Scientist: The target is a STAS-like domain-containing protein from Pasteurellaceae: MNTIIVEDLIGSQIAVSMPLGDKLHEKIIESFSSQEMVELNFINIDTYATPFFNASIGRLLKDYSIIELQEKLKFTNISEGGRNLLNRVIANAIEFYKNPDEIKKYVNELGEV

The starting nanobody, numbered sequentially like the target rather than by an antibody scheme, is: QVQLQESGGGLVQPGGSLRLSCAASGFTFSSYWMSWVRQAPGEGREWVSSISISGGSTYYADSVKGRFTIARDNVKNTLYLLMDSLKSDDTAVYYCARVLELGGKRLSWGQGTQVTVSS

A model of the two together, with the target as the first chain:
């Protein structure tokens, strides 16, 4: 597993901007080529905003399937508020980038009972 | 903890209508895509319909398009499936599913509600 300490990568406890999101996005892409799973560790991040998560995580849905990202990404030390914001960003990104067949595939292939 | 409780199933005649409900608790309902999935006796799961977090986008399996309507009420934390023009092929247990927690929990399902369309 490859661990990215977000604060160390972006040089800030404030994860609100698109340029900082771009830094994380590029590191995730680089890590995907060399590792099977990537942990995003949000220790010491105090503030989150939609532009950061859109640029860093939401944009991954443009090039990667939902199933692939579900298997490759882990989020640690993210606050409850940060996770709720992330979930909304991801849900909106799926609507923006994906078609109905992708949602059908996700539901059919990753279903747990 | 995530809880999903389906209700509203029953026995109906072909051409009849039903409204299924799914009460959600233990998570922020308005942050997740929701889906209906069904399973007929002796068959695998079949995706029926999905709805975006706002309700602005809805998607349907070809087998139910024009007959079923998915809706959600984010104030009441409830998902709905309005089923019209029911056919015997619609007989199944219907499950409500929370779909999207990327990098975390997998799909969560309810207990299901039985829909039986007698021909």
């Amino acid at each position: 597993m490859n661990t990215i300490i977000v604060e160390d990568l972006i040089g800030s406890q404030i994860a609100v901007s698109m340029p900082l999101g771009d830094k994380l996005h590029e590191k995730i892409i680089e890590s995907f080529s060399s590792q099977e799973m990537v942990e995003l560790n949000f220790i010491n991040i105090d503030t989150y905003a939609t532009p950061f998560f859109n640029a860093s995580i939401g944009r991954l849905l443009k090039d990667y399937s939902i199933i692939e990202l579900q298997e490759k990404l882990k989020f640690t030390n993210i606050s409850e508020g940060g996770r709720n914001l992330l979930n909304r960003v991801i849900a909106n990104a799926i609507e923006f980038y994906k078609n109905p067949d992708e949602i059908k595939k996700y539901v059919n292939e990753l279903g747990e009972v | 903890q995530v809880q999903l409780q389906e209700s509203g199933g029953g026995l109906v005649q072909p051409g009849g209508s039903l409204r299924l409900s799914c009460a959600a608790s233990g998570f922020t309902f308005s942050s997740y895509w929701m889906s209906w999935v069904r399973q007929a006796p002796g068959e695998g799961r079949e995706w029926v319909s999905s709805i975006s977090i706002s309700g602005g986008s809805t998607y349907y399996a070809d087998s139910v398009k024009g007959r079923f309507t998915i809706a959600r009420d984010n104030v009441k934390n409830t998902l709905y499936l309005l089923m019209d023009s029911l056919k015997s092929d619609d007989t199944a247990v219907y499950y409500c599913a929370r779909v999207l927690e990327l990098g975390g929990k997998r799909l969560s399902w309810g207990q299901g509600t039985q829909v039986t369309v007698s021909s």

Colleague: Every structure and binding effect we discuss is computed, not measured.

Scientist: Binder S31 in CDR1 grazes the target, and G103 in CDR3 hydrogen-bonds through its backbone to target Q70. If we make S31T and G103N, do we lose affinity?

Colleague: No, we gain predicted affinity, and this design becomes the incumbent, the base for further changes. T31 packs against target N87 and R88. N103 touches target F75 and hydrogen-bonds to its backbone, while binder L102 gains F75 contact but loses a backbone bond to target R83. Either change could be responsible.

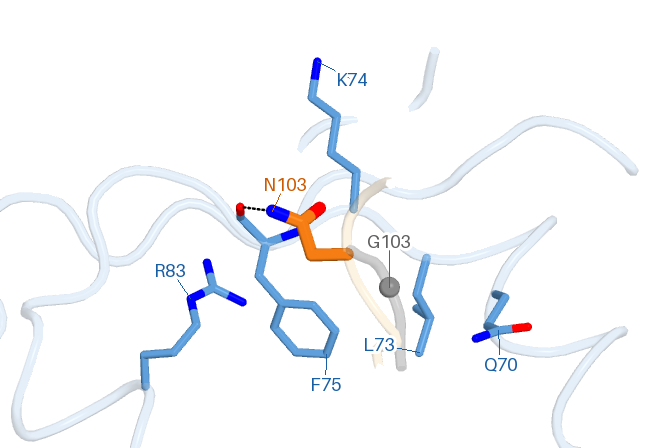
G103N near target Q70, F75 and R83, with the old side chain gray, the new orange and target residues blue. Throughout, dashed lines are the polar contacts of just the one model drawn; the description keeps to bonds found in a majority of the models.

Scientist: Binder T31 rests on target N87 and R88, and binder Y32 hydrogen-bonds to N87. Is T31N with Y32F an upgrade?

Colleague: No, more of a predicted sidegrade, so the incumbent stays. N31 hydrogen-bonds to target R88 and the N84 backbone. F32 touches N87 without bonding, and binder T28 loses its bond to N84. Gains and losses may cancel.

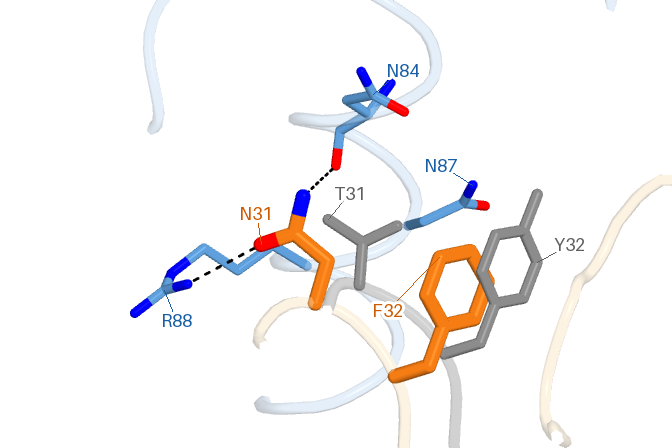
T31N and Y32F beside target N84, N87 and R88.

Scientist: Binder S57 in CDR2 hydrogen-bonds to target E95, and R106 in CDR3 touches target L110. How would a design carrying S57N and R106L fare?

Colleague: Likely worse than the incumbent. N57 keeps the E95 bond, but L106 finds no stable contact. Losing the arginine's reach may be the cost, though neither change is isolated.

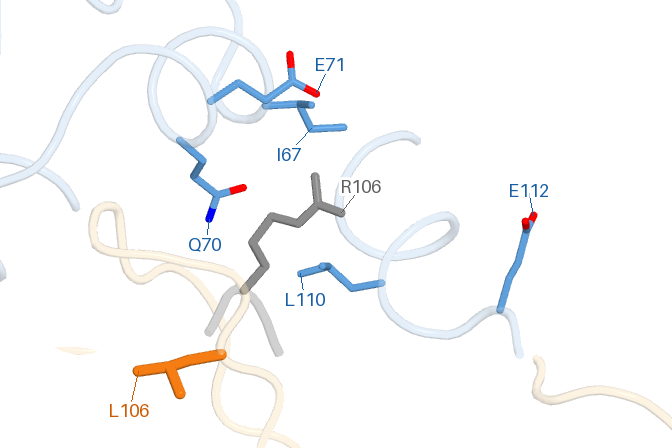
R106L near target L110 and E112.

Scientist: Binder T31 contacts target N87 and R88, and binder N103 bonds to target F75. Is T31N with N103G likely to hurt the interaction?

Colleague: Yes, it is predicted to hurt. N31 forms its hydrogen bonds again, but G103 only brushes the target, and binder L102 leaves F75. Since T31N was tolerated alongside Y32F, suspicion falls on the glycine, which has no amide side chain to offer F75.

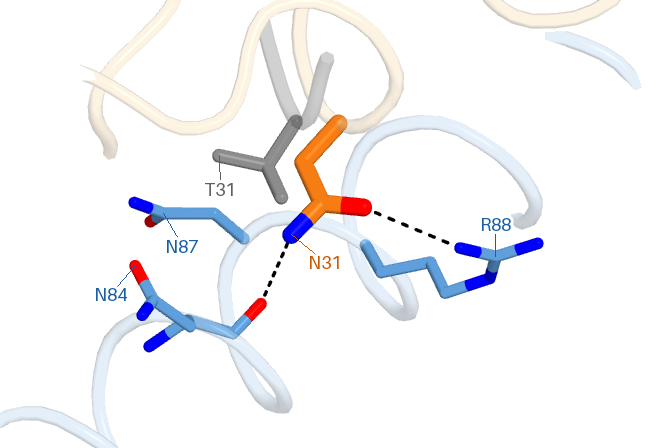
T31N beside target N84, N87 and R88.

Scientist: Binder S52 in CDR2 skims target E95, and L107 in CDR3 leans on target L110. True or false: S52L with L107I changes binding very little.

Colleague: False; predicted binding deteriorates sharply. No reliable pose emerges, so contacts cannot explain why. Extra bulk at 52 or altered branching at 107 might spoil the fit.

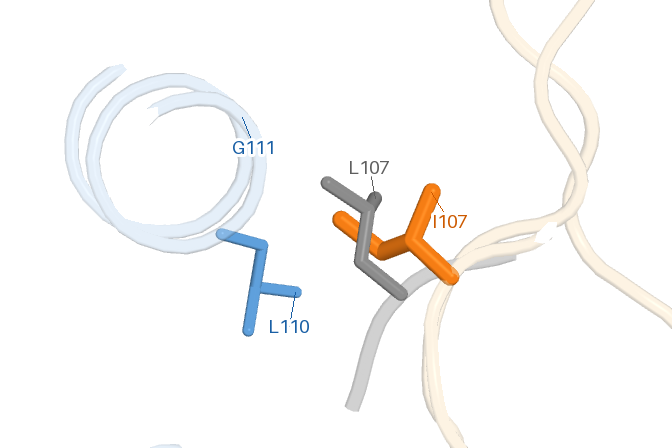
L107I near target L110 and G111.

Scientist: Binder W33 in CDR1 covers target A91, I94, E95 and I103, hydrogen-bonding to the A91 backbone. L100 in CDR3 touches target I94 and Y106. If we make W33Y and L100A, do we lose affinity?

Colleague: Yes, computed affinity falls steeply, and the binder's placement becomes uncertain. Both changes shrink side chains on one largely hydrophobic patch, plausibly leaving it poorly covered.

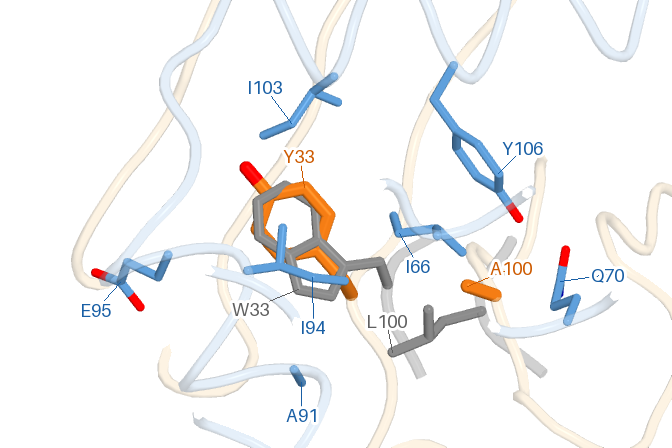
W33Y and L100A with target A91, I94, I103 and Y106.

Scientist: Binder S57 and N103 hydrogen-bond to target E95 and F75, respectively. Is S57F with N103E an upgrade?

Colleague: No, a large predicted downgrade, without a trustworthy pose. Neither phenylalanine nor charged glutamate has a side-chain hydrogen-bond donor, so both links may be lost.

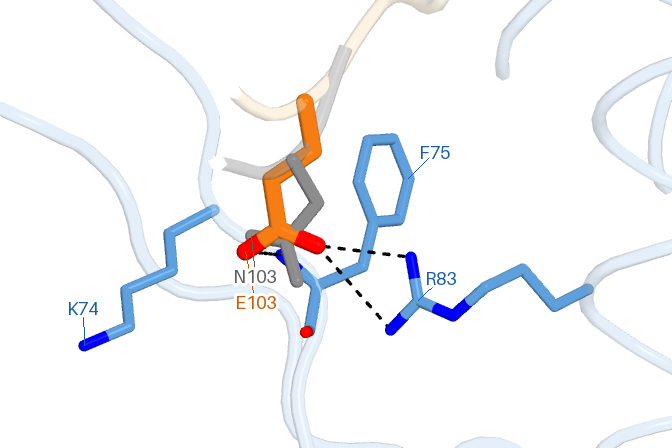
N103E near target K74, F75 and R83.

Scientist: Binder Y32 lies against target N87 and bonds to it, as binder N103 does with target F75. Were the binder to carry Y32N and N103G, how would it fare?

Colleague: Likely far worse than the incumbent, with no dependable placement. N103G did less harm alongside T31N, which suggests that losing the aromatic ring at 32 adds damage.

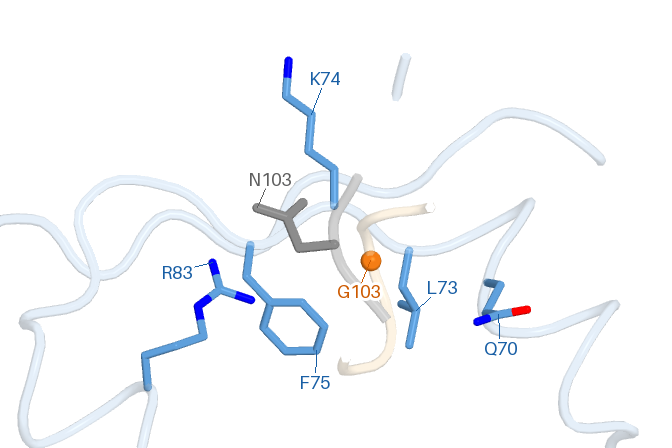
N103G near target Q70, F75 and R83.

Scientist: Binder S52 makes only glancing contact with target E95. Could you tell me whether S52R alone is likely to hurt?

Colleague: Yes, it is expected to hurt badly, and no convincing pose results. Arginine could in principle pair with glutamate, but there may be no room for it.

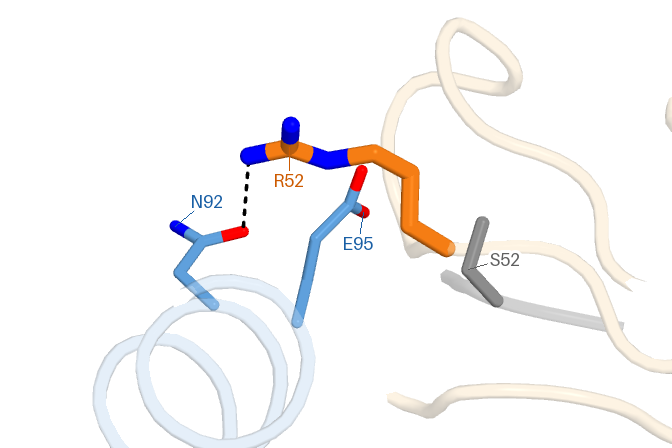
S52R beside target N92 and E95.

Scientist: Take that same serine near target E95. True or false: S52D changes binding very little.

Colleague: False; modelled binding deteriorates greatly, again with an unresolved pose. Aspartate may repel E95, but designs with leucine and arginine also suffer, so the broader inference is that this position needs something small and neutral.

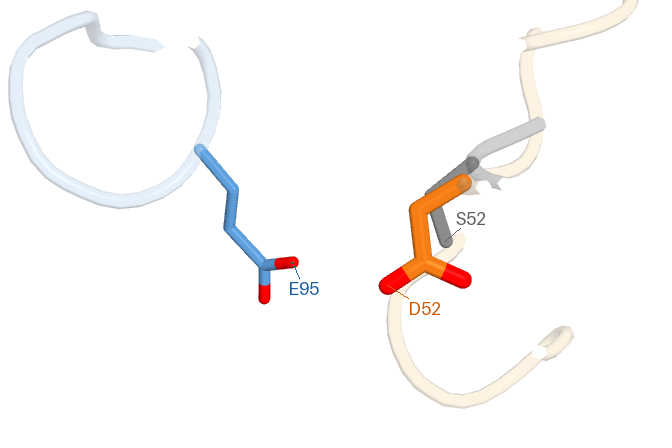
S52D beside target E95.

Scientist: Binder S30 in CDR1 grazes target R88, and binder L100 sits against target I94 and Y106. If we make S30N and L100F, do we lose affinity?

Colleague: No, predicted affinity rises greatly, and both changes enter the incumbent. N30 still only grazes R88, whereas F100 keeps leucine's partners and adds target I66 and I103. The larger ring probably fills this hydrophobic pocket better, though no design separates the two changes.

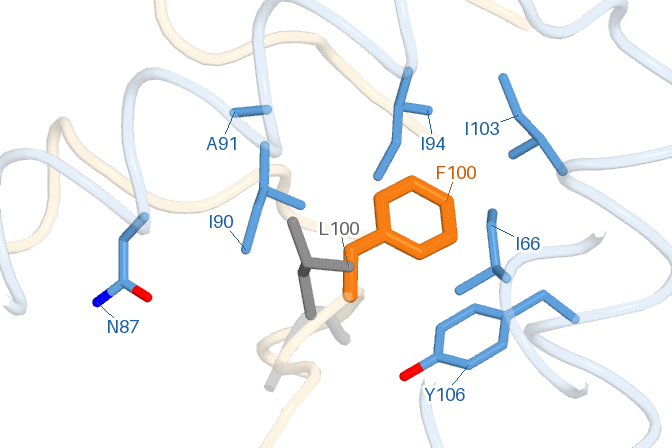
L100F among target I66, I94, I103 and Y106.

Scientist: Binder T31 packs against target N87 and R88. Is T31D an upgrade?

Colleague: No, a predicted downgrade. D31 forms a salt bridge with R88, which binder I53 now also touches, but D31 lacks the N87 contact. The charge pair may not repay the lost packing and the cost of stripping water from aspartate.

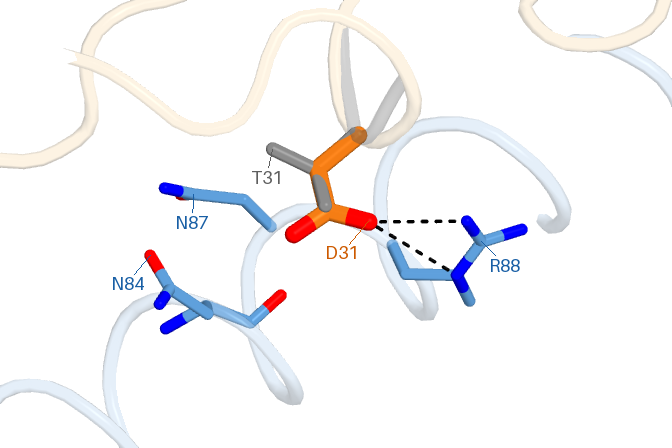
T31D beside target N84, N87 and R88.

Scientist: Binder G104 in CDR3 has no lasting target contact in the incumbent. How would a design carrying G104V fare?

Colleague: Likely better, and it becomes the incumbent. The V104 backbone hydrogen-bonds to target Q70, while binder T31, I53 and K105 gain contacts with target N84, R88 and Q70, respectively. Valine restricts backbone motion more than glycine, so it may help by steadying the loop.

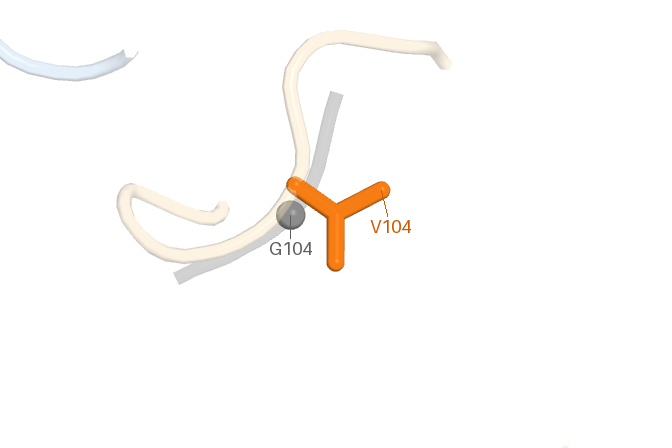
G104V, with no target residue close enough to be drawn.

Scientist: Binder S57 bonds to target E95, and binder N103 to the backbone of target F75. Is S57T with N103G likely to hurt the interaction?

Colleague: Yes, the predicted harm is large. T57 preserves the E95 bond, but G103 loses F75. Binder L102 picks up target L69 and Q70, while binder T31 leaves target N84. The missing asparagine is a recurring suspect, although threonine's extra methyl may contribute.

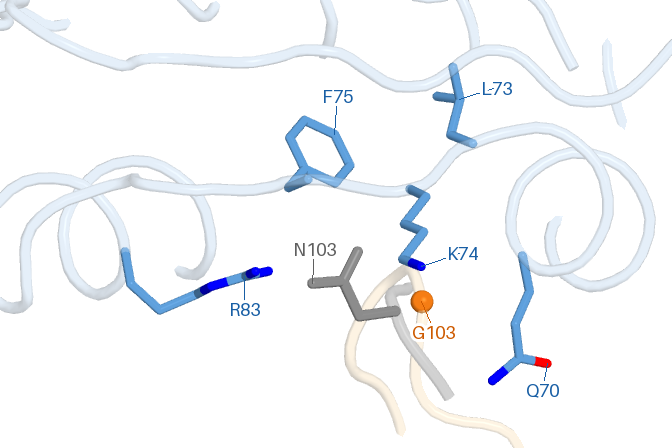
N103G near target Q70, L73 and F75.

Scientist: Binder F100 nestles among target I66, I94, I103 and Y106, and binder N103 holds target F75. True or false: F100S with N103G changes binding very little.

Colleague: False; computed binding deteriorates severely. S100 retains a backbone bond to Y106 but none of the ring's packing, and G103 loses the F75 bond. Contacts also shift around the binder's framework and CDR2, apparently without making up for the emptied pocket and missing bond.

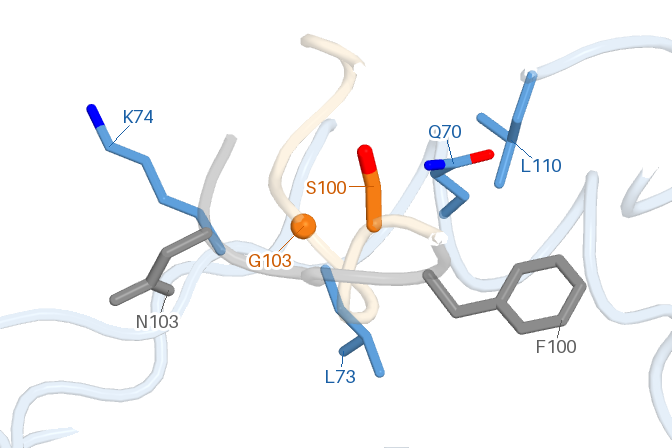
F100S and N103G, with the old binder laid onto the new pose, near target Q70, L73, K74 and L110.

Scientist: Binder W33 bonds to target A91 and covers the patch around it. E101 in CDR3 makes a salt bridge with target R83 and a backbone bond to target Q70. If we make W33Y and E101L, do we lose affinity?

Colleague: Yes, expected affinity plunges, leaving no credible pose. Leucine cannot form the salt bridge, and tyrosine may not replace tryptophan's broad ring. Both W33Y designs fare badly, but each carries a second change, so blame remains uncertain.

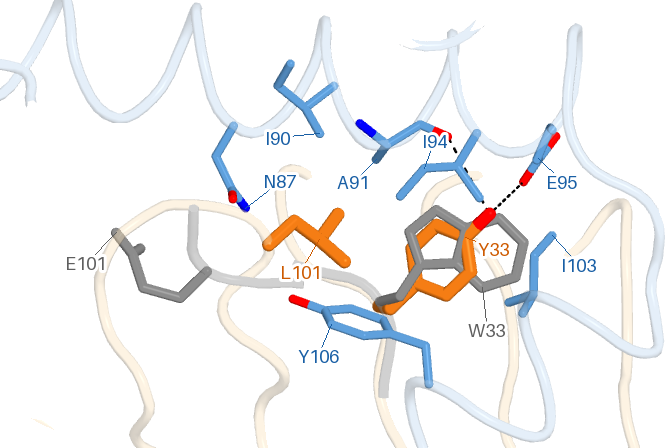
E101L and W33Y near target N87, A91, I94 and Y106.

Scientist: Binder Y59 in CDR2 rests on target P100 and I103, and binder N103 hydrogen-bonds to target F75. Is Y59F with N103Y an upgrade?

Colleague: No, a predicted downgrade. F59 keeps both contacts. Y103 touches target F75, R83 and L86 but lacks the hydrogen bond, and binder T31 and I53 lose target N84 and R88, respectively. Wider packing seems a poor substitute for that bond.

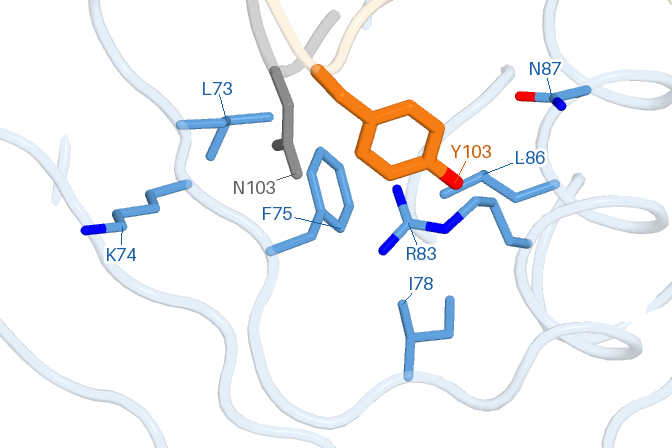
N103Y among target F75, R83 and L86.

Scientist: Which design is best overall?

Colleague: The one carrying S30N, S31T, L100F, G103N and G104V, predicted to bind far better than the start, with a confidently modelled interface: QVQLQESGGGLVQPGGSLRLSCAASGFTFNTYWMSWVRQAPGEGREWVSSISISGGSTYYADSVKGRFTIARDNVKNTLYLLMDSLKSDDTAVYYCARVFELNVKRLSWGQGTQVTVSS

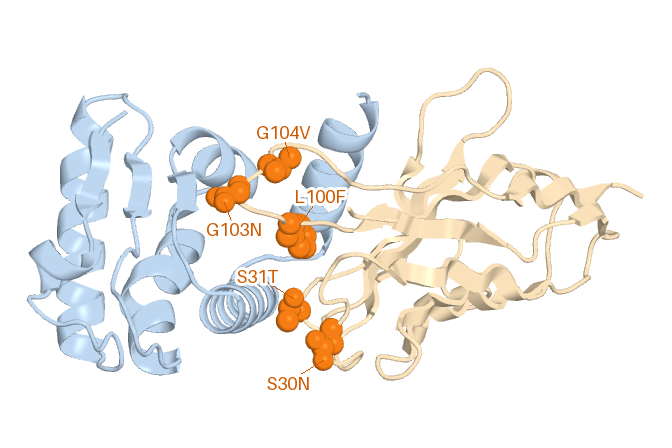
The whole final complex, with the target pale blue, the binder pale orange and side chains that differ from the start as orange spheres.

Scientist: What does this target want from a binder?

Colleague: The predictions favor large aromatics on its hydrophobic helical surface: binder W33 over target A91, I94 and I103, and binder F100 among target I66, I94, I103 and Y106. Around them, they favor well-placed polar groups, with binder N103 bonding to the backbone of target F75, binder S57 to target E95, and binder E101 pairing with target R83. Much of this rests on paired changes, so individual roles are inferred.

Elsewhere on the binder, they favor threonine over aspartate at 31, an aromatic ring at 32, a small serine at 52 and valine over glycine at 104. They argue against bulk or charge at 52, shrinking 33 or 100, and giving up the asparagine at 103, even for a side chain that touches more of the target.